The target is the HTH domain-containing protein from Staphylococcus saprophyticus.

Target sequence: MLERHVKLIRLMLINRNQFLNADEIARYLNVSNRTARNDIQYINSEILDDLIVSVKGQGYKLNQSLYSMQQIETIVTDFTNKESELLIKLGYQLLMYQQPLTSEAIGKTFHLTKAEVTDYINKIKAWCISFDVNIQITKKKGITVNGSEMNIRNAILHLNQLSENVKTVDAFILGSINI

Starting minibinder sequence: QPPRFSNPASQAAYKAYYEVVLSRDRLRSDRAIELYDQFQEVFKEEMQRPEPNPANYRRLVELAAELFEEIRREARQ

Modelled complex:
């Protein structure tokens, strides 16, 4: 499950009391209308069967007759916990050891698709910028980490930020819409 | 490949920190939360030092050990 899929489910949670059309969903995700519909199809087949209902002339809504809000929130929380765990594990592996990892090796180790690995690496890369640590995905050398030893040490000492940022966003969203 | 850090005390402390951060979701009791907070305070203090303090690294390893014992105790309930 990609971050884009989780963002879609979060959007449907925030708007649980109304229908959204494909163009509205696509605009929020910054993707094409076709990609938004494909993401809904993926969620409904691979994440939780029939989670998002489509009503002709109205749009898309969470299937609240089939699933409770608590069940849907659990999916988001479980993904957030798994994402947080993988970010910390992968961040530690990249920063603590000198051997470059390939996206393929990461995918085998963590049971992730190539797209999922790219998602996680890009998040760690964005986070490392504030420490003056540069992460690059290369075809020949795998994933490289460039920075002074002091900067890399400092990034490792803040690994908790990878967990806290993700969970803070989730807690804010859920607190805003749950009674 | 070898670790970036050659100092064994530093390696043990960074590994303990990694494991403590990774276990954050499993904290249930007030004691486990308190141990986590104490670990973070010692770690923050050490990060501000110009030179490593071996006592802080020993304390971090001890706090991590107490935390994991508490997590294991909670899991057996």
């Amino acid at each position: 499950m990609l971050e884009r899929h989780v963002k879609l489910i979060r959007l449907m949670l925030i708007n649980r009391n109304q229908f959204l059309n494909a163009d509205e969903i696509a605009r929020y995700l910054n993707v094409s209308n076709r990609t938004a519909r494909n993401d809904i199809q993926y969620i409904n087949s691979e994440i939780l069967d029939d989670l998002i209902v489509s009503v002709k002339g109205q749009g898309y809504k969470l299937n609240q007759s089939l699933y409770s809000m608590q069940q849907i929130e659990t999916i988001v929380t479980d993904f957030t916990n798994k994402e947080s765990e993988l970010l910390i594990k992968l961040g530690y592996q990249l920063l603590m050891y000198q051997q470059p990892l390939t996206s393929e090796a990461i995918g085998k180790t963590f049971h992730l698709t190539k797209a999922e690995v790219t998602d996680y690496i890009n998040k760690i890369k964005a986070w490392c910028i504030s420490f003056d640590v540069n992460i690059q995905i290369t075809k020949k050398k795998g994933i490289t980490v460039n920075g002074s030893e002091m900067n890399i040490r400092n990034a490792i000492l803040h690994l908790n930020q990878l967990s806290e940022n993700v969970k803070t966003v989730d807690a804010f969203i859920l607190g805003s819409i749950n009674i | 490949q070898p670790p970036r850090f050659s100092n064994p005390a530093s390696q043990a402390a960074y590994k303990a920190y990694y494991e403590v951060v990774l276990s954050r979701d499993r904290l249930r009791s007030d004691r486990a939360i308190e141990l986590y907070d104490q670990f973070q305070e010692v770690f923050k203090e050490e990060m501000q030092r110009p030179e490593p303090n071996p006592a802080n690294y020993r304390r971090l390893v001890e706090l991590a050990a107490e935390l994991f014992e508490e997590i294991r105790r909670e899991a057996r309930q």

Every structure and every statement about binding here comes from computation, not from experiment.

The first design, P2D/Y36A, ranks level with the starting sequence, which remains the working design. In the binder's N-terminal loop, Pro2 only grazes target Tyr97 and Gln98, while Asp2 forms a backbone-to-backbone hydrogen bond with Gln98. Binder position 36, in helix 2, makes no lasting contact as either residue.

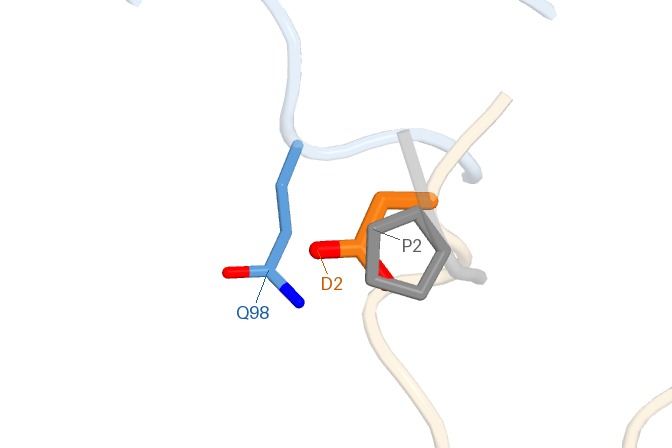
P2D beside target Gln98, with the old side chain in gray, the new one in orange and target residues in blue. Dashes in these pictures mark polar contacts in a single prediction; only those that persist from model to model count as bonds in the text.

With Y17L, computed binding goes up, and this becomes the working design. In binder helix 1, Tyr17 lies against target Leu157 and hydrogen-bonds to its backbone and to Asn160. Leu17 gives up those bonds and rests on target Ile156 and Leu157, suggesting that a compact hydrophobic side chain suits this patch better than a long, polar-tipped ring.

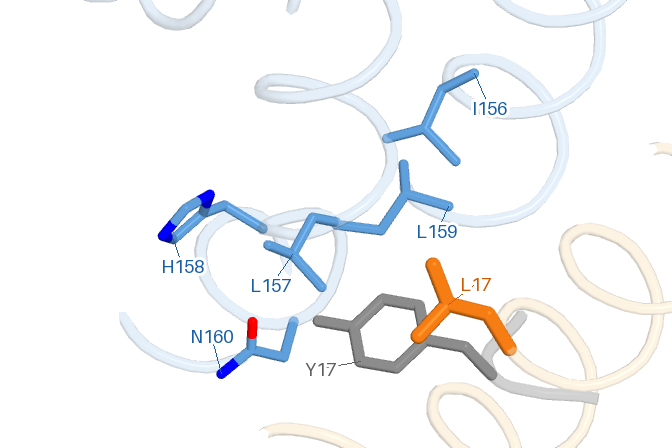
Y17L with target Ile156, Leu157 and Asn160.

Y14L/K15Q leaves predicted binding about the same and is set aside. Binder Leu14 keeps the tyrosine's packing against target Met96, Arg153 and Ile156 and adds Leu157, but cannot hydrogen-bond to Arg153. A new salt bridge from binder Glu46 to that arginine may compensate. Binder Gln15, like the lysine, only brushes target Tyr92.

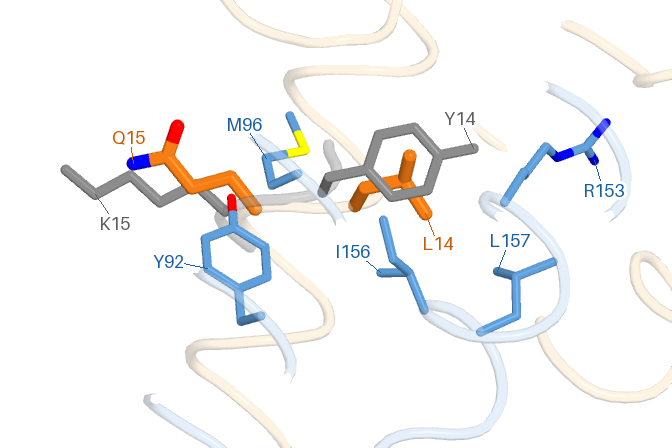
Y14L/K15Q with target Tyr92, Met96, Arg153, Ile156 and Leu157.

D25F/Q40F ranks far higher and is carried forward. In helix 1, binder position 25 trades a salt bridge with target Lys167 for packing against Ser84, Ile88 and Ser163. In helix 2, binder Phe40 settles onto target Leu157, which the glutamine hardly reached, and binder Ser10 gains a hydrogen bond to target Arg153. Burying more nonpolar surface plausibly outweighs the lost charge pair, though neither phenylalanine can be credited alone.

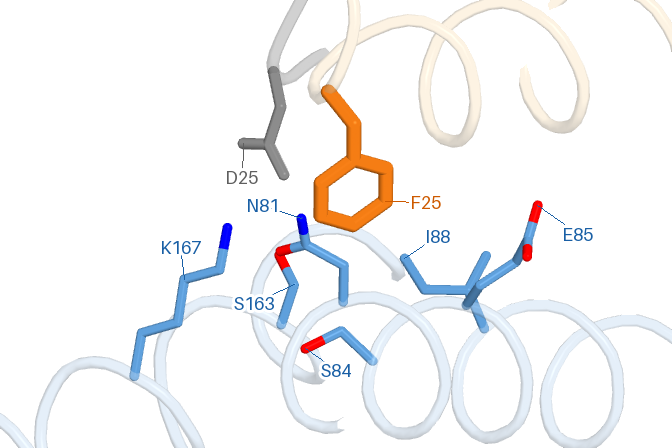
D25F with target Ser84, Ile88, Ser163 and Lys167.

Predicted binding is weaker for Q1M/S10T, so the working design stands. Binder Met1 loses the glutamine's hydrogen bond to target Gln93, keeps Tyr97 and Gln99, and adds Leu101. Binder Thr10 preserves the bond to target Arg153. Elsewhere, binder Phe40 leaves target Leu157 and binder Met47 leaves target Arg153 and Asn154, which may matter more than the local changes.

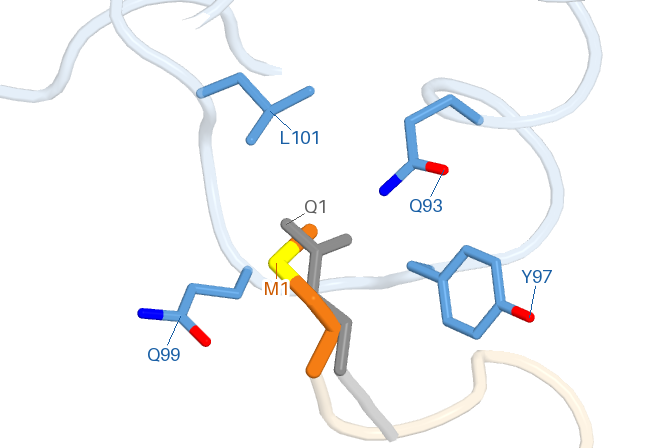
Q1M with target Gln93, Tyr97, Gln99 and Leu101.

P2I/K15Q/M47V/Y57K is predicted to bind better and becomes the working design. Binder Ile2 keeps a backbone bond with target Gln98 and adds packing there, while binder Gln15 now hydrogen-bonds to target Tyr92. Binder Val47 largely gives up the methionine's contacts with target Arg153, Asn154 and Leu157, and binder position 57, in helix 3, stays off the interface. The binder also shifts, bringing its Arg26 into a salt bridge with target Glu85, so the gain belongs to the whole set.

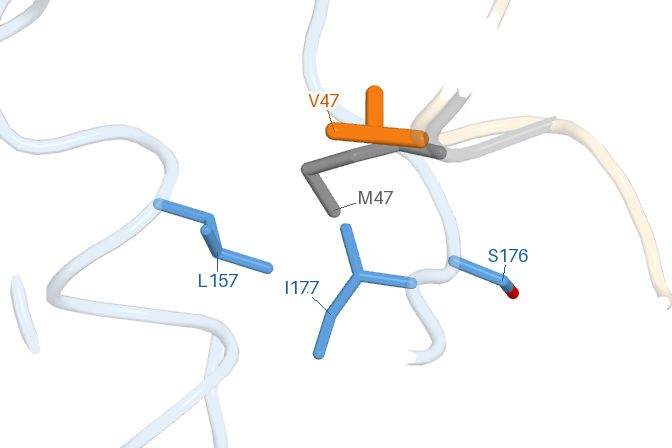
M47V with target Leu157, Ser176 and Ile177, the old binder laid onto the new pose.

Computed binding drops sharply with Q15Y/F25Y, which is discarded. Binder Tyr15 loses the glutamine's hydrogen bonding to target Tyr92, and the salt bridge from binder Arg26 to target Glu85 disappears. Binder Tyr25 touches the same target residues as the phenylalanine (Asn81, Ser84, Glu85 and Ile88). The lost polar contacts are a likely cost, although the added hydroxyl at 25 could contribute.

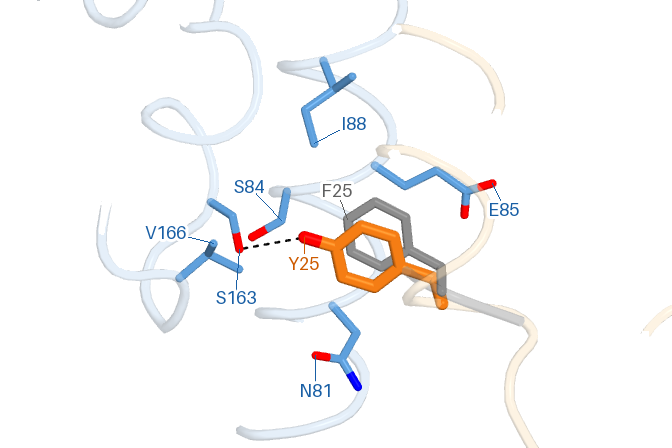
F25Y with target Asn81, Ser84, Glu85 and Ile88.

Y14V/R24D ranks far lower, with no reliable placement on the target, and is dropped. In the working design, binder Tyr14 spans target Met96, Arg153, Ile156 and Leu157, while binder Arg24 hydrogen-bonds to target Ser163 and touches Val166. Valine may be too short for a site where leucine was tolerated, but the charge reversal at 24 could also be responsible.

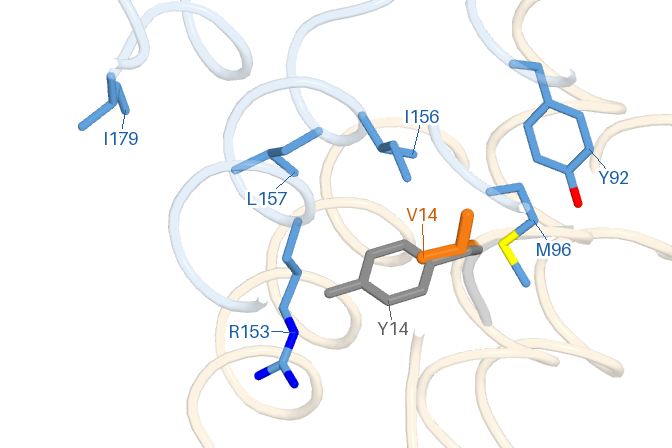
Y14V with target Met96, Arg153, Ile156 and Leu157.

Q11N/L22F is predicted to bind much worse and is not kept. Binder Asn11 still meets target Met96, and binder Phe22 extends the leucine's contacts with target Ile88 and Lys89 to Tyr92. Meanwhile, binder Gln15 switches its hydrogen bonding from target Tyr92 to Tyr97, perhaps because the new ring crowds that spot.

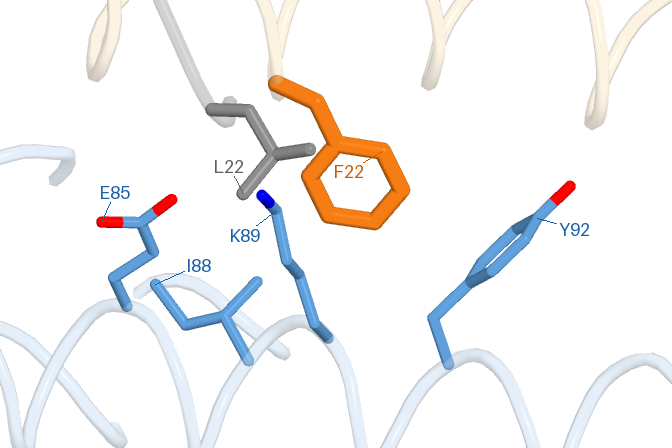
L22F with target Ile88, Lys89 and Tyr92.

Q1I makes no real difference to computed binding, and the working design keeps Gln1. The isoleucine still lies against target Tyr97 but has no hydrogen bond to Gln93, so that bond appears dispensable.

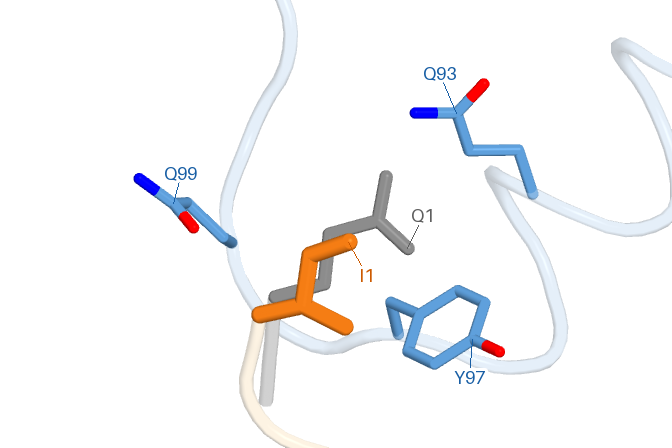
Q1I with target Gln93, Tyr97 and Gln99.

For R4K/Q15W/L22Q/P50Q, predicted binding is far weaker, no dependable pose emerges, and the design is discarded. Binder Arg4 normally hydrogen-bonds to the target backbone at Leu94, Leu95 and Tyr97, a network that lysine's single amino group would struggle to reproduce. The design also replaces binder Gln15, the partner of target Tyr92, and makes binder position 22 polar beside target Ile88. Binder Pro50 had no stable contact. The effects cannot be separated.

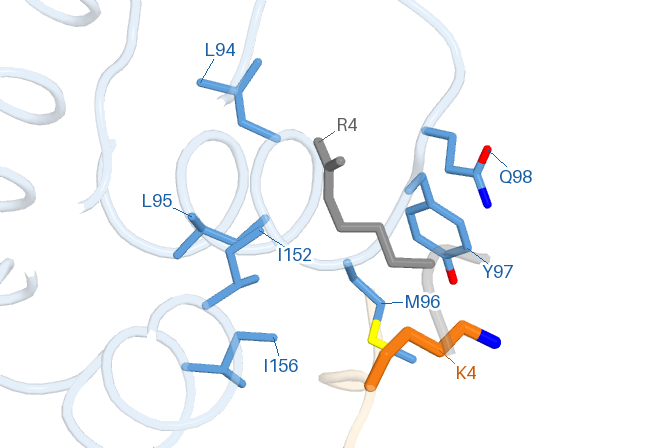
R4K with target Leu94, Leu95, Met96 and Tyr97, the variant laid onto the earlier design's pose.

Q15F/R24W ranks much lower and is set aside. Binder Phe15 packs against target Tyr92 without the glutamine's hydrogen bonding, and binder Trp24 loses the arginine's hold on target Ser163 and Val166. Both substitutions exchange a polar partner for a bulky ring, and either may be costly.

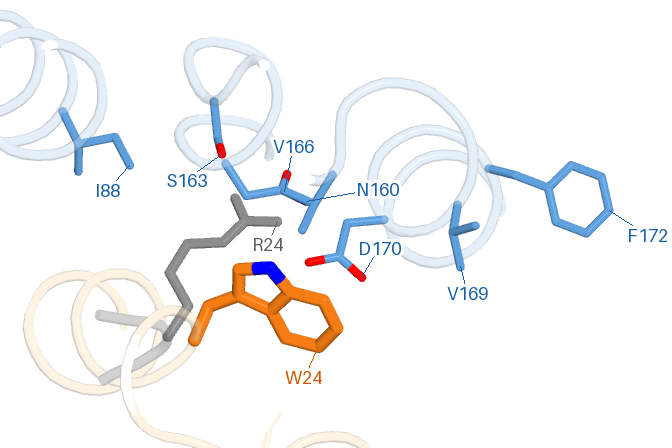
R24W with target Asn160, Ser163 and Val166.

Computed binding goes up with P3S/N7D, the new working design. Binder Ser3 retains the backbone hydrogen bond to target Gln98 but loses the proline's packing on Tyr97. Binder Asn7 had no lasting partner, whereas Asp7 forms a salt bridge with target Arg153, despite the like charge of target Glu149 nearby. Binder Phe40 also gains contact with target Asn160. The salt bridge is a plausible source of the gain, though it is not tested alone.

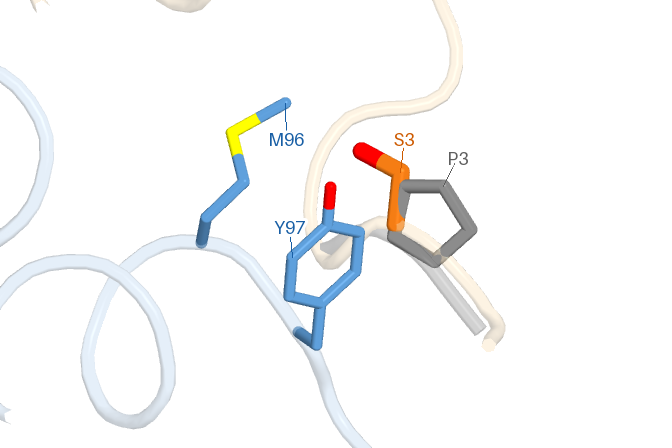
P3S with target Met96 and Tyr97.

V21K is predicted to bind far worse, has no trustworthy pose, and is dropped. Binder Val21 sits against target Ile88 and Asn160, in the midst of helix 1's contact face. A long, charged side chain probably cannot fit there without burying its charge.

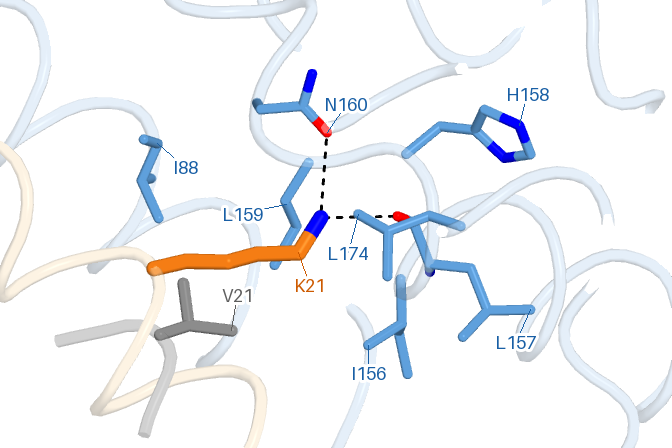
V21K with target Ile88, Leu157 and Asn160.

With D7L/L17F, computed binding goes down steeply, so the working design is retained. Binder Leu7 loses the salt bridge to target Arg153 and finds no replacement. Binder Phe17 touches target Leu157, as the leucine does, while binder Phe40 loses target Asn160. Both the missing charge and the extra bulk at 17 may contribute.

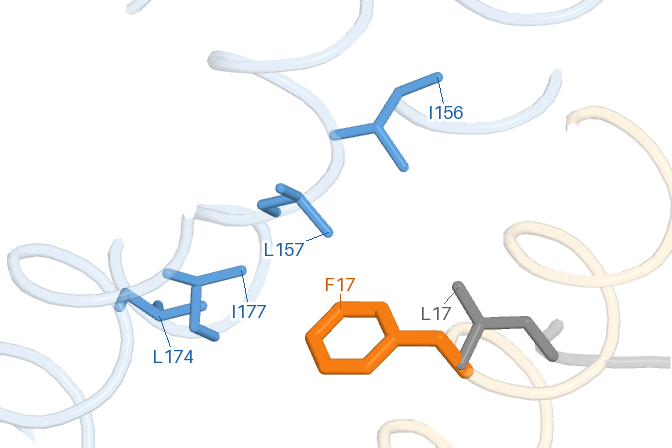
L17F with target Ile156 and Leu157.

S3N ranks about the same and is not adopted. Binder Asn3 exchanges the backbone hydrogen bond to target Gln98 for packing against Tyr97, suggesting that this loop position has some freedom.

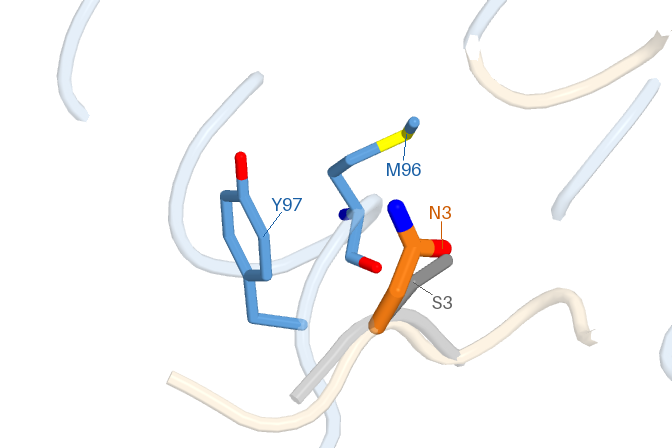
S3N with target Met96 and Tyr97.

Predicted binding is much weaker for D7N/Y14W/L17Y/R24E, which is not kept. Binder Asn7 loses the salt bridge to target Arg153, and binder Trp14 keeps the tyrosine's packing but not its hydrogen bond to that arginine. The pose shifts, and binder Ser10 lets go of Arg153 too. Binder Tyr17 bonds to the target backbone at Ile156 and Leu157, and binder Glu24 touches target Val166, but these gains apparently do not offset the losses.

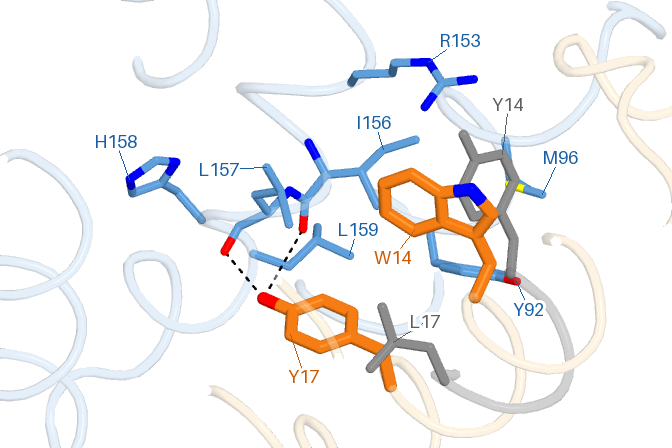
Y14W/L17Y with target Met96, Arg153, Ile156 and Leu157.

The best design overall is the one reached with P3S/N7D. It carries P2I/P3S/N7D/K15Q/Y17L/D25F/Q40F/M47V/Y57K, ranks far higher than the start, and has a confidently predicted interface.

Final sequence: QISRFSDPASQAAYQALYEVVLSRFRLRSDRAIELYDQFFEVFKEEVQRPEPNPANKRRLVELAAELFEEIRREARQ

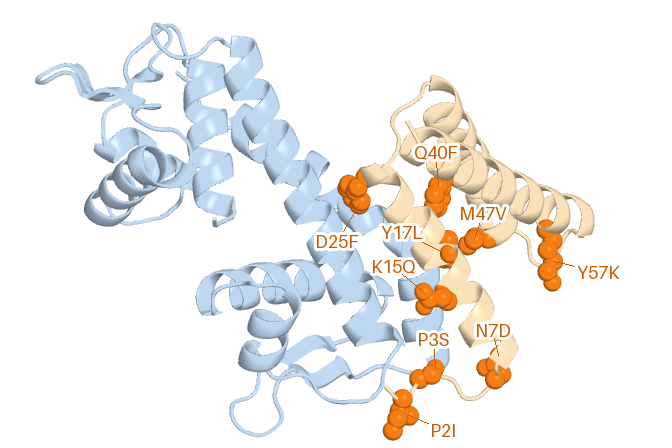
The whole final complex, with the target in pale blue, the binder in pale orange and side chains that differ from the start as orange spheres.

The predictions favor a binder whose N-terminal loop grips the target backbone from Leu94 to Gln98, with Arg4 as the anchor and Phe5 against target Met96 and Ile156. They favor polar partners for target Arg153, supplied by binder Asp7, Ser10 and Tyr14, and a glutamine at binder position 15 to hydrogen-bond with target Tyr92.

Elsewhere they favor well-fitted hydrophobic side chains: binder Leu17 and Phe43 on target Leu157, binder Phe40 by target Asn160, and binder Tyr18, Val21, Leu22 and Phe25 around target Ile88. Binder positions 1 and 3 tolerate some variation.

The clearest things to avoid are lysine at binder position 21 and tyrosine in place of leucine at 17, each tested alone. Designs with an aromatic residue at 15, phenylalanine at 22, valine at 14, lysine at 4, or a replacement for Asp7 or Arg24 also rank far lower, but those substitutions always come with others, so their individual costs remain uncertain.